Interviewer: The target is a thiol-disulfide isomerase from Cyanophyceae, with this sequence: MSIFDRKSQPPSSHQSPNQEVLDYLAKQEMETYVLRLYVASNSLRSMRAIQRIQKLCEERLPGRYELEIVDIYQDPERLEQDQVFAVPTLIKQLPPPLQRLIGDMTDMDKLISCLDI

The starting minibinder is: MSEQEKKIEKAAKIVERILKERGISGPSSPEELKEFMKSIPSEELIELVSELLELFKEEGLLSEDDDVDEAFVLFVYAVRALIRRVEEKRSQ

In silico complex, binder last:
């Protein structure tokens, strides 16, 4: 039960063992966000977009996200799979509905609102 | 035909011509796309995409603000469209 041995246990909490398990399961049911950010690697624009999204996810979704970075030069076949026509593009696969945002990821209020985070 | 599909079809004609001029054989199936891109030496790919960027802008397929990354994306879609034509001819 490695998922019960991990960071979902709050430090210094004195909750009963049943409540700690229930709290952990409730956080898992609030689900993990699955995000994909399409970038062109090695550009300053790409590095800034990655940093902005990583920071946003740590601030708003700590422990509740998986962020995949897709480099269009390494995996060009993935562009059509996700219908990506511009970079950078951020796709929220989960939770539904699917959402996409195009651009440099500079408008944090827009990101928070569109991703519902 | 959607506007995006028209754009991709125009790009495919340009890409087909340029690949032929450079002696580059395109992939025959979607599964070959990644290996096709890897088969082009990096220096040649940079030159190819830079040339395509200029041609795509001349044809109005990319804006003046677009750069090599946008040209690469359109190049990938164009190659995919060429693959679909090969697949369609095989099924006839």
């Amino acid at each position: 039960m490695s998922i019960f041995d991990r960071k979902s246990q709050p430090p210094s909490s004195h909750q009963s063992p049943n409540q700690e398990v229930l709290d952990y399961l409730a956080k898992q049911e609030m689900e993990t966000y699955v995000l994909r950010l399409y970038v062109a690697s090695n550009s300053l624009r790409s590095m800034r977009a990655i940093q902005r999204i990583q920071k946003l996810c740590e601030e708003r979704l700590p422990g509740r996200y998986e962020l995949e970075i897709v480099d269009i030069y390494q995996d060009p076949e993935r562009l059509e799979q996700d219908q990506v026509f511009a970079v950078p593009t951020l796709i929220k696969q989960l939770p539904p509905p699917l959402q996409r945002l195009i651009g440099d990821m500079t408008d944090m209020d827009k990101l928070i609102s569109c991703l519902d985070i | 035909m959607s506007e995006q599909e028209k754009k991709i079809e125009k790009a495919a004609k340009i890409v087909e011509r340029i690949l032929k001029e450079r002696g580059i054989s395109g992939p025959s199936s979607p599964e070959e796309l990644k290996e096709f891109m890897k088969s082009i030496p990096s220096e040649e790919l940079i030159e190819l995409v830079s040339e395509l960027l200029e041609l795509f802008k001349e044809e109005g397929l990319l804006s003046e603000d677009d750069d090599v990354d946008e040209a690469f994306v359109l190049f990938v879609y164009a190659v995919r469209a060429l693959i679909r034509r090969v697949e369609e001819k095989r099924s006839q």

Designer: Every structure and binding outcome here is a computed prediction, not a measurement.

Interviewer: Is Y77V, in the binder's helix 4, harmful or helpful?

Designer: Very harmful, the prediction says. Y77 lies against target L79, E80, V84 and F85 and hydrogen-bonds to the backbone of L79 and V84. With valine, the binder has no reliable placement, probably because this short side chain can neither fill the space nor make those bonds.

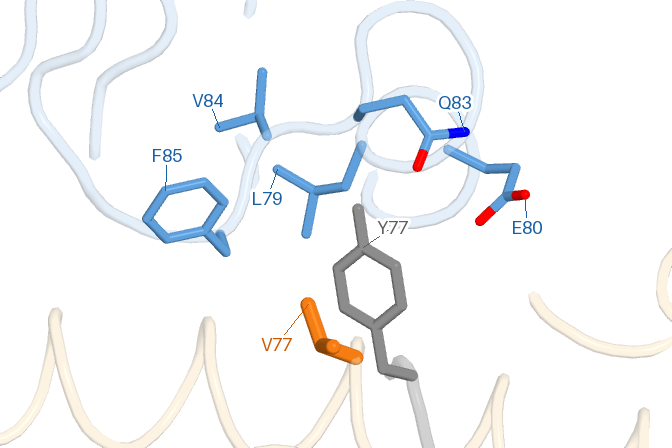
Binder swap Y77V beside target L79, E80, V84 and F85, with the old side chain gray, the new one orange and target residues blue. Throughout, dashed lines are the polar contacts of just the one model drawn; the text counts only contacts that most of the models share.

Interviewer: Tighter or looser binding after V73M, in the same helix?

Designer: Looser, as modelled. V73 rests on target L79 and F85. Methionine also reaches I72, A86 and V87, but binder D69 loses target A40, and binder E70 loses its salt bridge to target R45. The longer side chain may push its neighbours out of place.

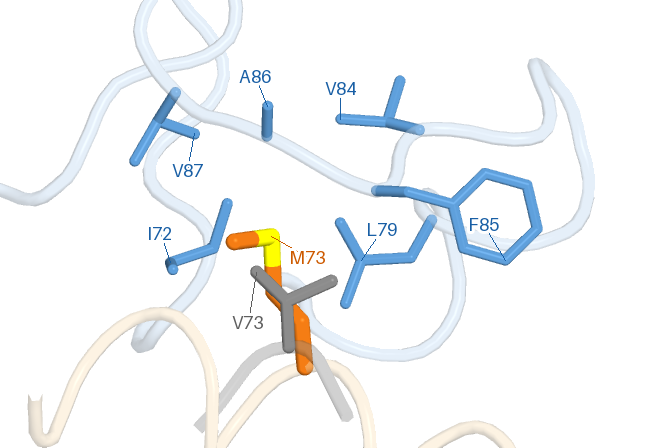
Binder swap V73M beside target I72, L79, F85, A86 and V87.

Interviewer: What's the binding outcome of R84I, further along helix 4?

Designer: A predicted reduction. R84 forms a salt bridge with target E80, while uncharged isoleucine finds no lasting partner. Losing that charge pair is the likely cost.

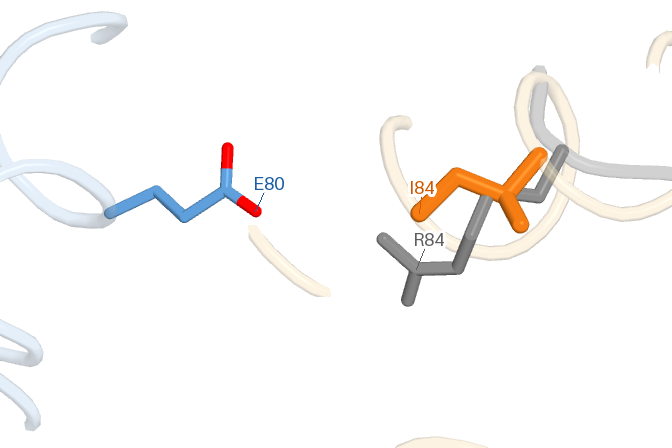
Binder swap R84I near target E80.

Interviewer: Is L45F, in helix 3, harmful or helpful?

Designer: Neither, by prediction, so the start remains the running best. Leucine has no stable hold on the target. Phenylalanine reaches target Y73, but binder K34 slips off target E77, and the changes may cancel.

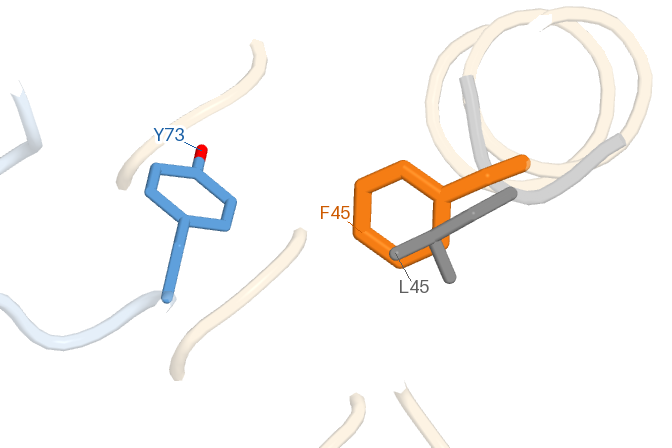
Binder swap L45F near target Y73.

Interviewer: Tighter or looser after R80Y, in helix 4?

Designer: Tighter in the prediction, and this mutant becomes the running best. Tyrosine gives up arginine's salt bridge to target E80 but still leans on that residue, and binder L33 gains contact with target P76. The ring may seat this edge more snugly than flexible arginine does.

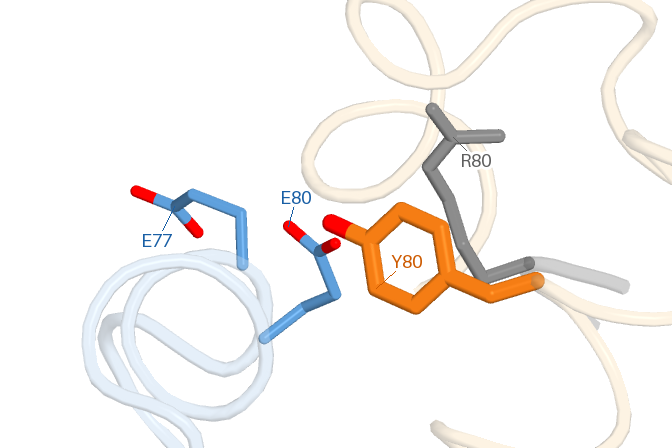
Binder swap R80Y beside target E77 and E80.

Interviewer: With Y80 in place, what's the binding outcome of L33R, in helix 2?

Designer: A large computed reduction. Leucine sits against target P76 and E77, and arginine trades both for a salt bridge to target E80. The close nonpolar fit seems worth much more here than a charge pair.

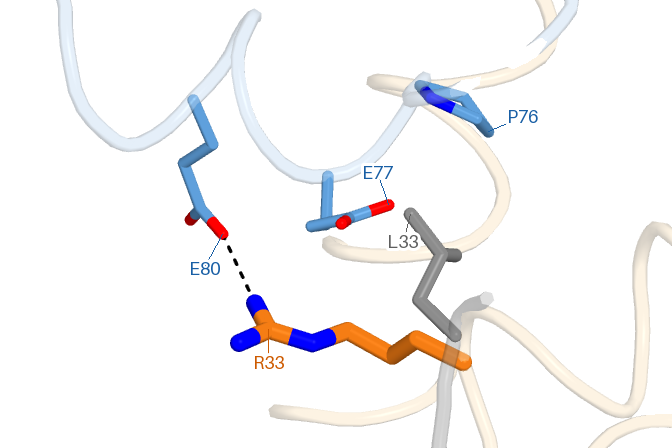
Binder swap L33R beside target P76, E77 and E80.

Interviewer: Is V79L, in helix 4, harmful or helpful?

Designer: Harmful, as modelled. Neither side chain engages the target consistently, yet binder D69 stops resting against target Y73. The extra bulk might shift the helix, though the contacts don't show how.

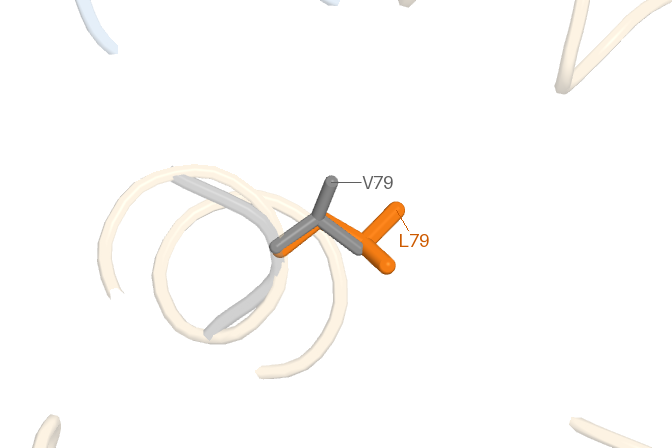
Binder swap V79L, with no target residue near enough to draw.

Interviewer: Tighter or looser after D69S, early in helix 4?

Designer: Predicted to be looser. Aspartate fits against target A40 and Y73 and hydrogen-bonds to Y73. Serine only grazes target A40, N42, S43 and V87, and is perhaps too short to keep that bond.

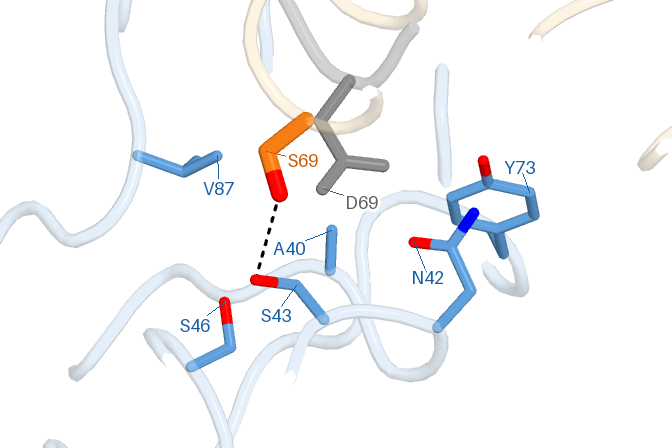
Binder swap D69S among target A40, N42, S43, Y73 and V87.

Interviewer: What's the binding outcome of F72W, one turn along?

Designer: No meaningful shift is predicted, so F72 stays. Both rings lie against target I72, Y73 and P76. Tryptophan adds a hydrogen bond to the backbone of I72, without evident benefit.

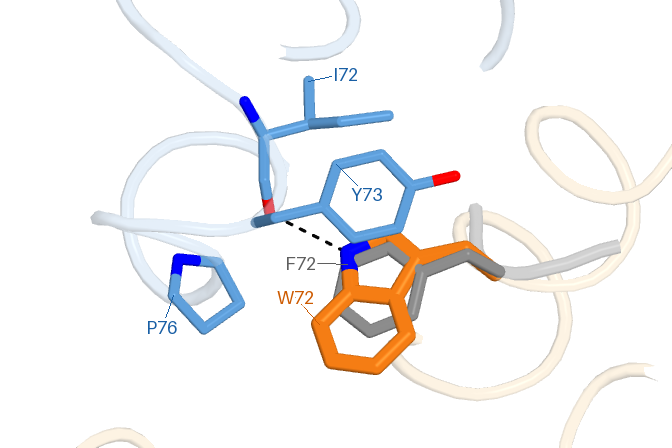
Binder swap F72W beside target I72, Y73 and P76.

Interviewer: Is Y77I harmful or helpful?

Designer: Very harmful, by prediction. Isoleucine keeps target L79 and F85 but loses E80, V84 and the backbone hydrogen bonds. Binder K34 and M37 also let go of target E77 and P76, respectively. Other contacts appear: binder I8 with target F85, binder V73 with target V87, and binder R84's salt bridge with target E80. These apparently cannot replace a ring that hydrogen-bonds.

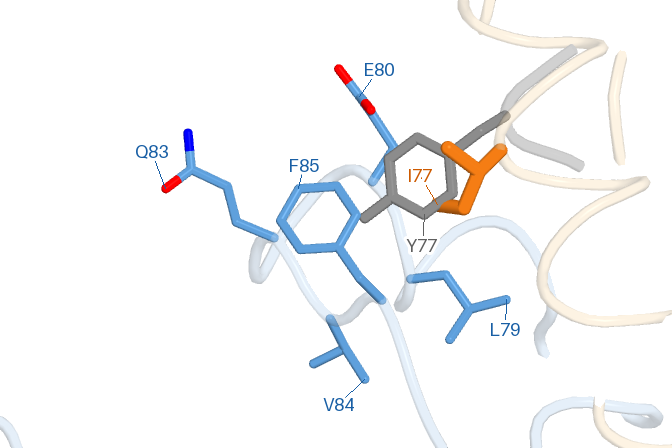
Binder swap Y77I beside target L79, E80, V84 and F85.

Interviewer: Tighter or looser after V73N?

Designer: Far looser, as computed. Valine nestles against target L79 and F85, whereas this mutant yields no trustworthy bound arrangement. Asparagine's polar amide is presumably costly to bury against such an oily surface.

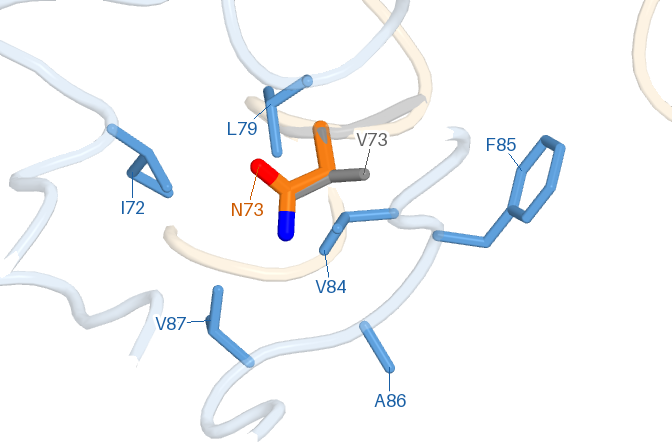
Binder swap V73N, overlaid on the earlier design's pose, beside target L79, F85 and V87.

Interviewer: What's the binding outcome of V73A?

Designer: A large predicted reduction. Alanine still meets target L79 but no longer reaches F85, and a new contact between binder D69 and target V87 doesn't compensate. Being nonpolar seems insufficient when the side chain leaves a gap.

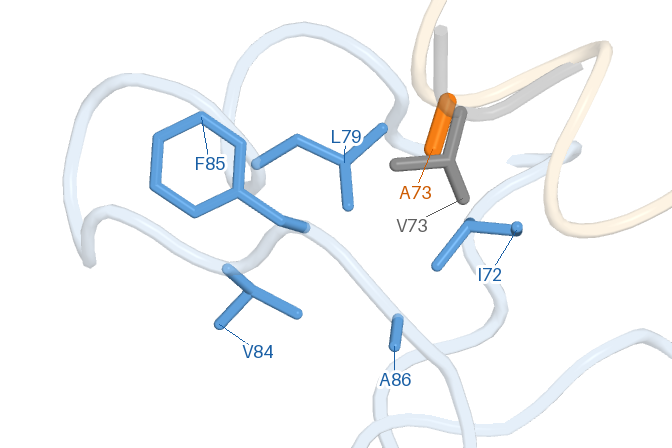
Binder swap V73A beside target I72, L79 and F85.

Interviewer: Is Y77H harmful or helpful?

Designer: Helpful, the prediction says, so H77 joins Y80 in the running best. Histidine stays against target L79 and F85 and keeps the hydrogen bond to the V84 backbone, while exchanging the one to L79 for one to E80. Binder I8 now meets target F85, and binder R84 pairs with target E80. The isoleucine mutant shares those last gains, so the compact, hydrogen-bonding ring is the likelier explanation.

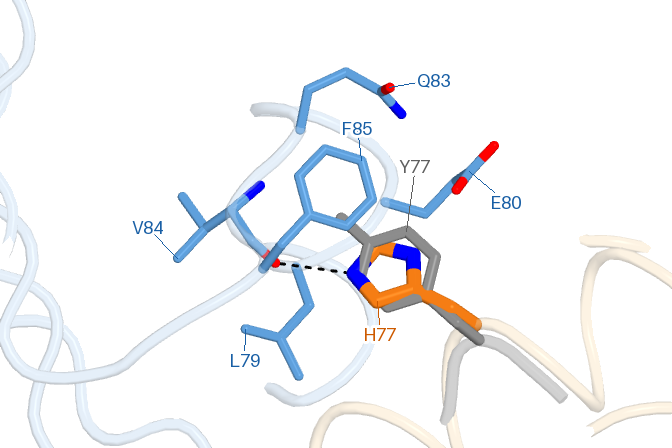
Binder swap Y77H beside target L79, E80, V84 and F85.

Interviewer: Tighter or looser after F72Y?

Designer: Neither, really, as modelled, and F72 is kept. Tyrosine covers the same target residues, I72, Y73 and P76, and adds a hydrogen bond to the I72 backbone. As with tryptophan, that bond may only repay the cost of taking a polar group out of water.

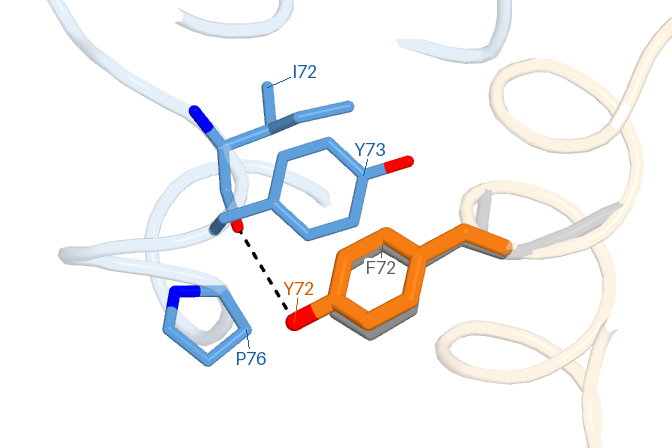
Binder swap F72Y beside target I72, Y73 and P76.

Interviewer: What's the binding outcome of K34R, in helix 2?

Designer: No meaningful computed shift, so lysine stays. K34 makes a salt bridge with target D75, and arginine bridges to both D75 and E77. Water may compete well enough that the added pairing counts for little.

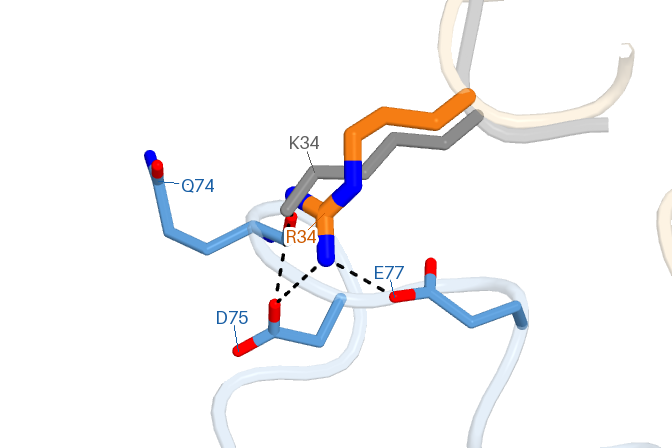
Binder swap K34R beside target Q74, D75 and E77.

Interviewer: Is I18V, in helix 1, harmful or helpful?

Designer: Neither, by prediction, and the running best is unchanged. Neither residue stays in touch with the target, and the binder seems to tolerate the slightly smaller side chain.

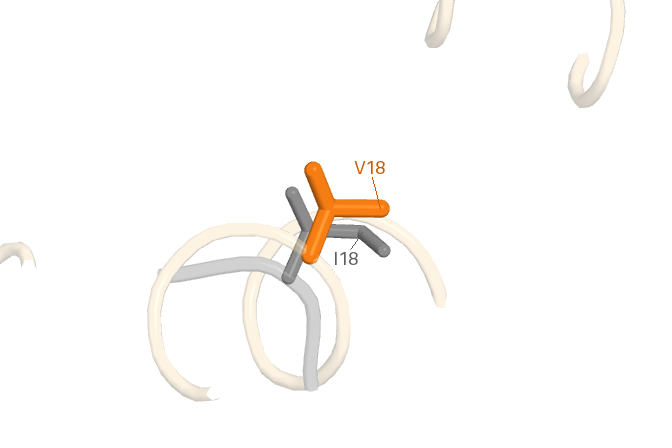
Binder swap I18V, with no target residue close enough to show.

Interviewer: Tighter or looser after K34V?

Designer: Predicted binding is about the same, so the swap isn't kept. Valine gives up the salt bridge to target D75 and leans on target E77 instead. Together with the arginine mutant, this suggests that charge at binder position 34 is not decisive.

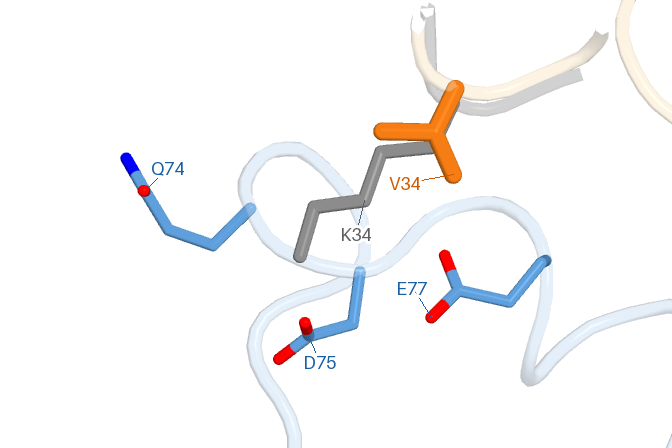
Binder swap K34V beside target Q74, D75 and E77.

Interviewer: Which design is best overall?

Designer: The one carrying R80Y and Y77H, which is predicted to bind far better than the start, with a confidently modelled interface. Its sequence is: MSEQEKKIEKAAKIVERILKERGISGPSSPEELKEFMKSIPSEELIELVSELLELFKEEGLLSEDDDVDEAFVLFVHAVYALIRRVEEKRSQ

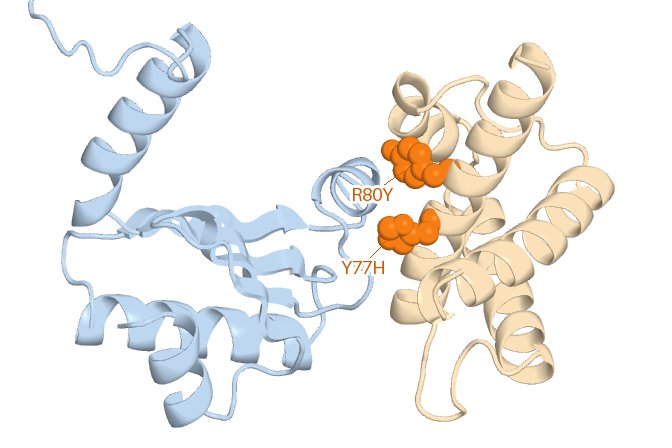
The whole final complex, with the target pale blue, the binder pale orange and the changed side chains, H77 and Y80, as orange spheres.

Interviewer: So what does this target want from a binder?

Designer: The predictions favor helix 4 lying across target P76, L79 and F85, with binder positions 73 and 77 especially sensitive. At 73 they prefer valine, nonpolar and of middling size, over smaller alanine, longer methionine or polar asparagine. At 77 they want a ring that can hydrogen-bond to the target backbone, histidine ahead of tyrosine, with valine and isoleucine far behind.

Around that core, they favor binder Y80 against target E80, binder R84 pairing with that same glutamate, binder D69 hydrogen-bonding to target Y73, and binder L33 resting on target P76 and E77. Binder position 72 accepts each aromatic tried, and position 34 takes lysine, arginine or valine alike.

They argue against arginine at binder position 33, serine at 69, isoleucine at 84, and leucine at 79, even though that last position lies outside the interface. Extra contacts alone are no promise of better predicted binding: the side chain's size and chemistry have to suit the spot.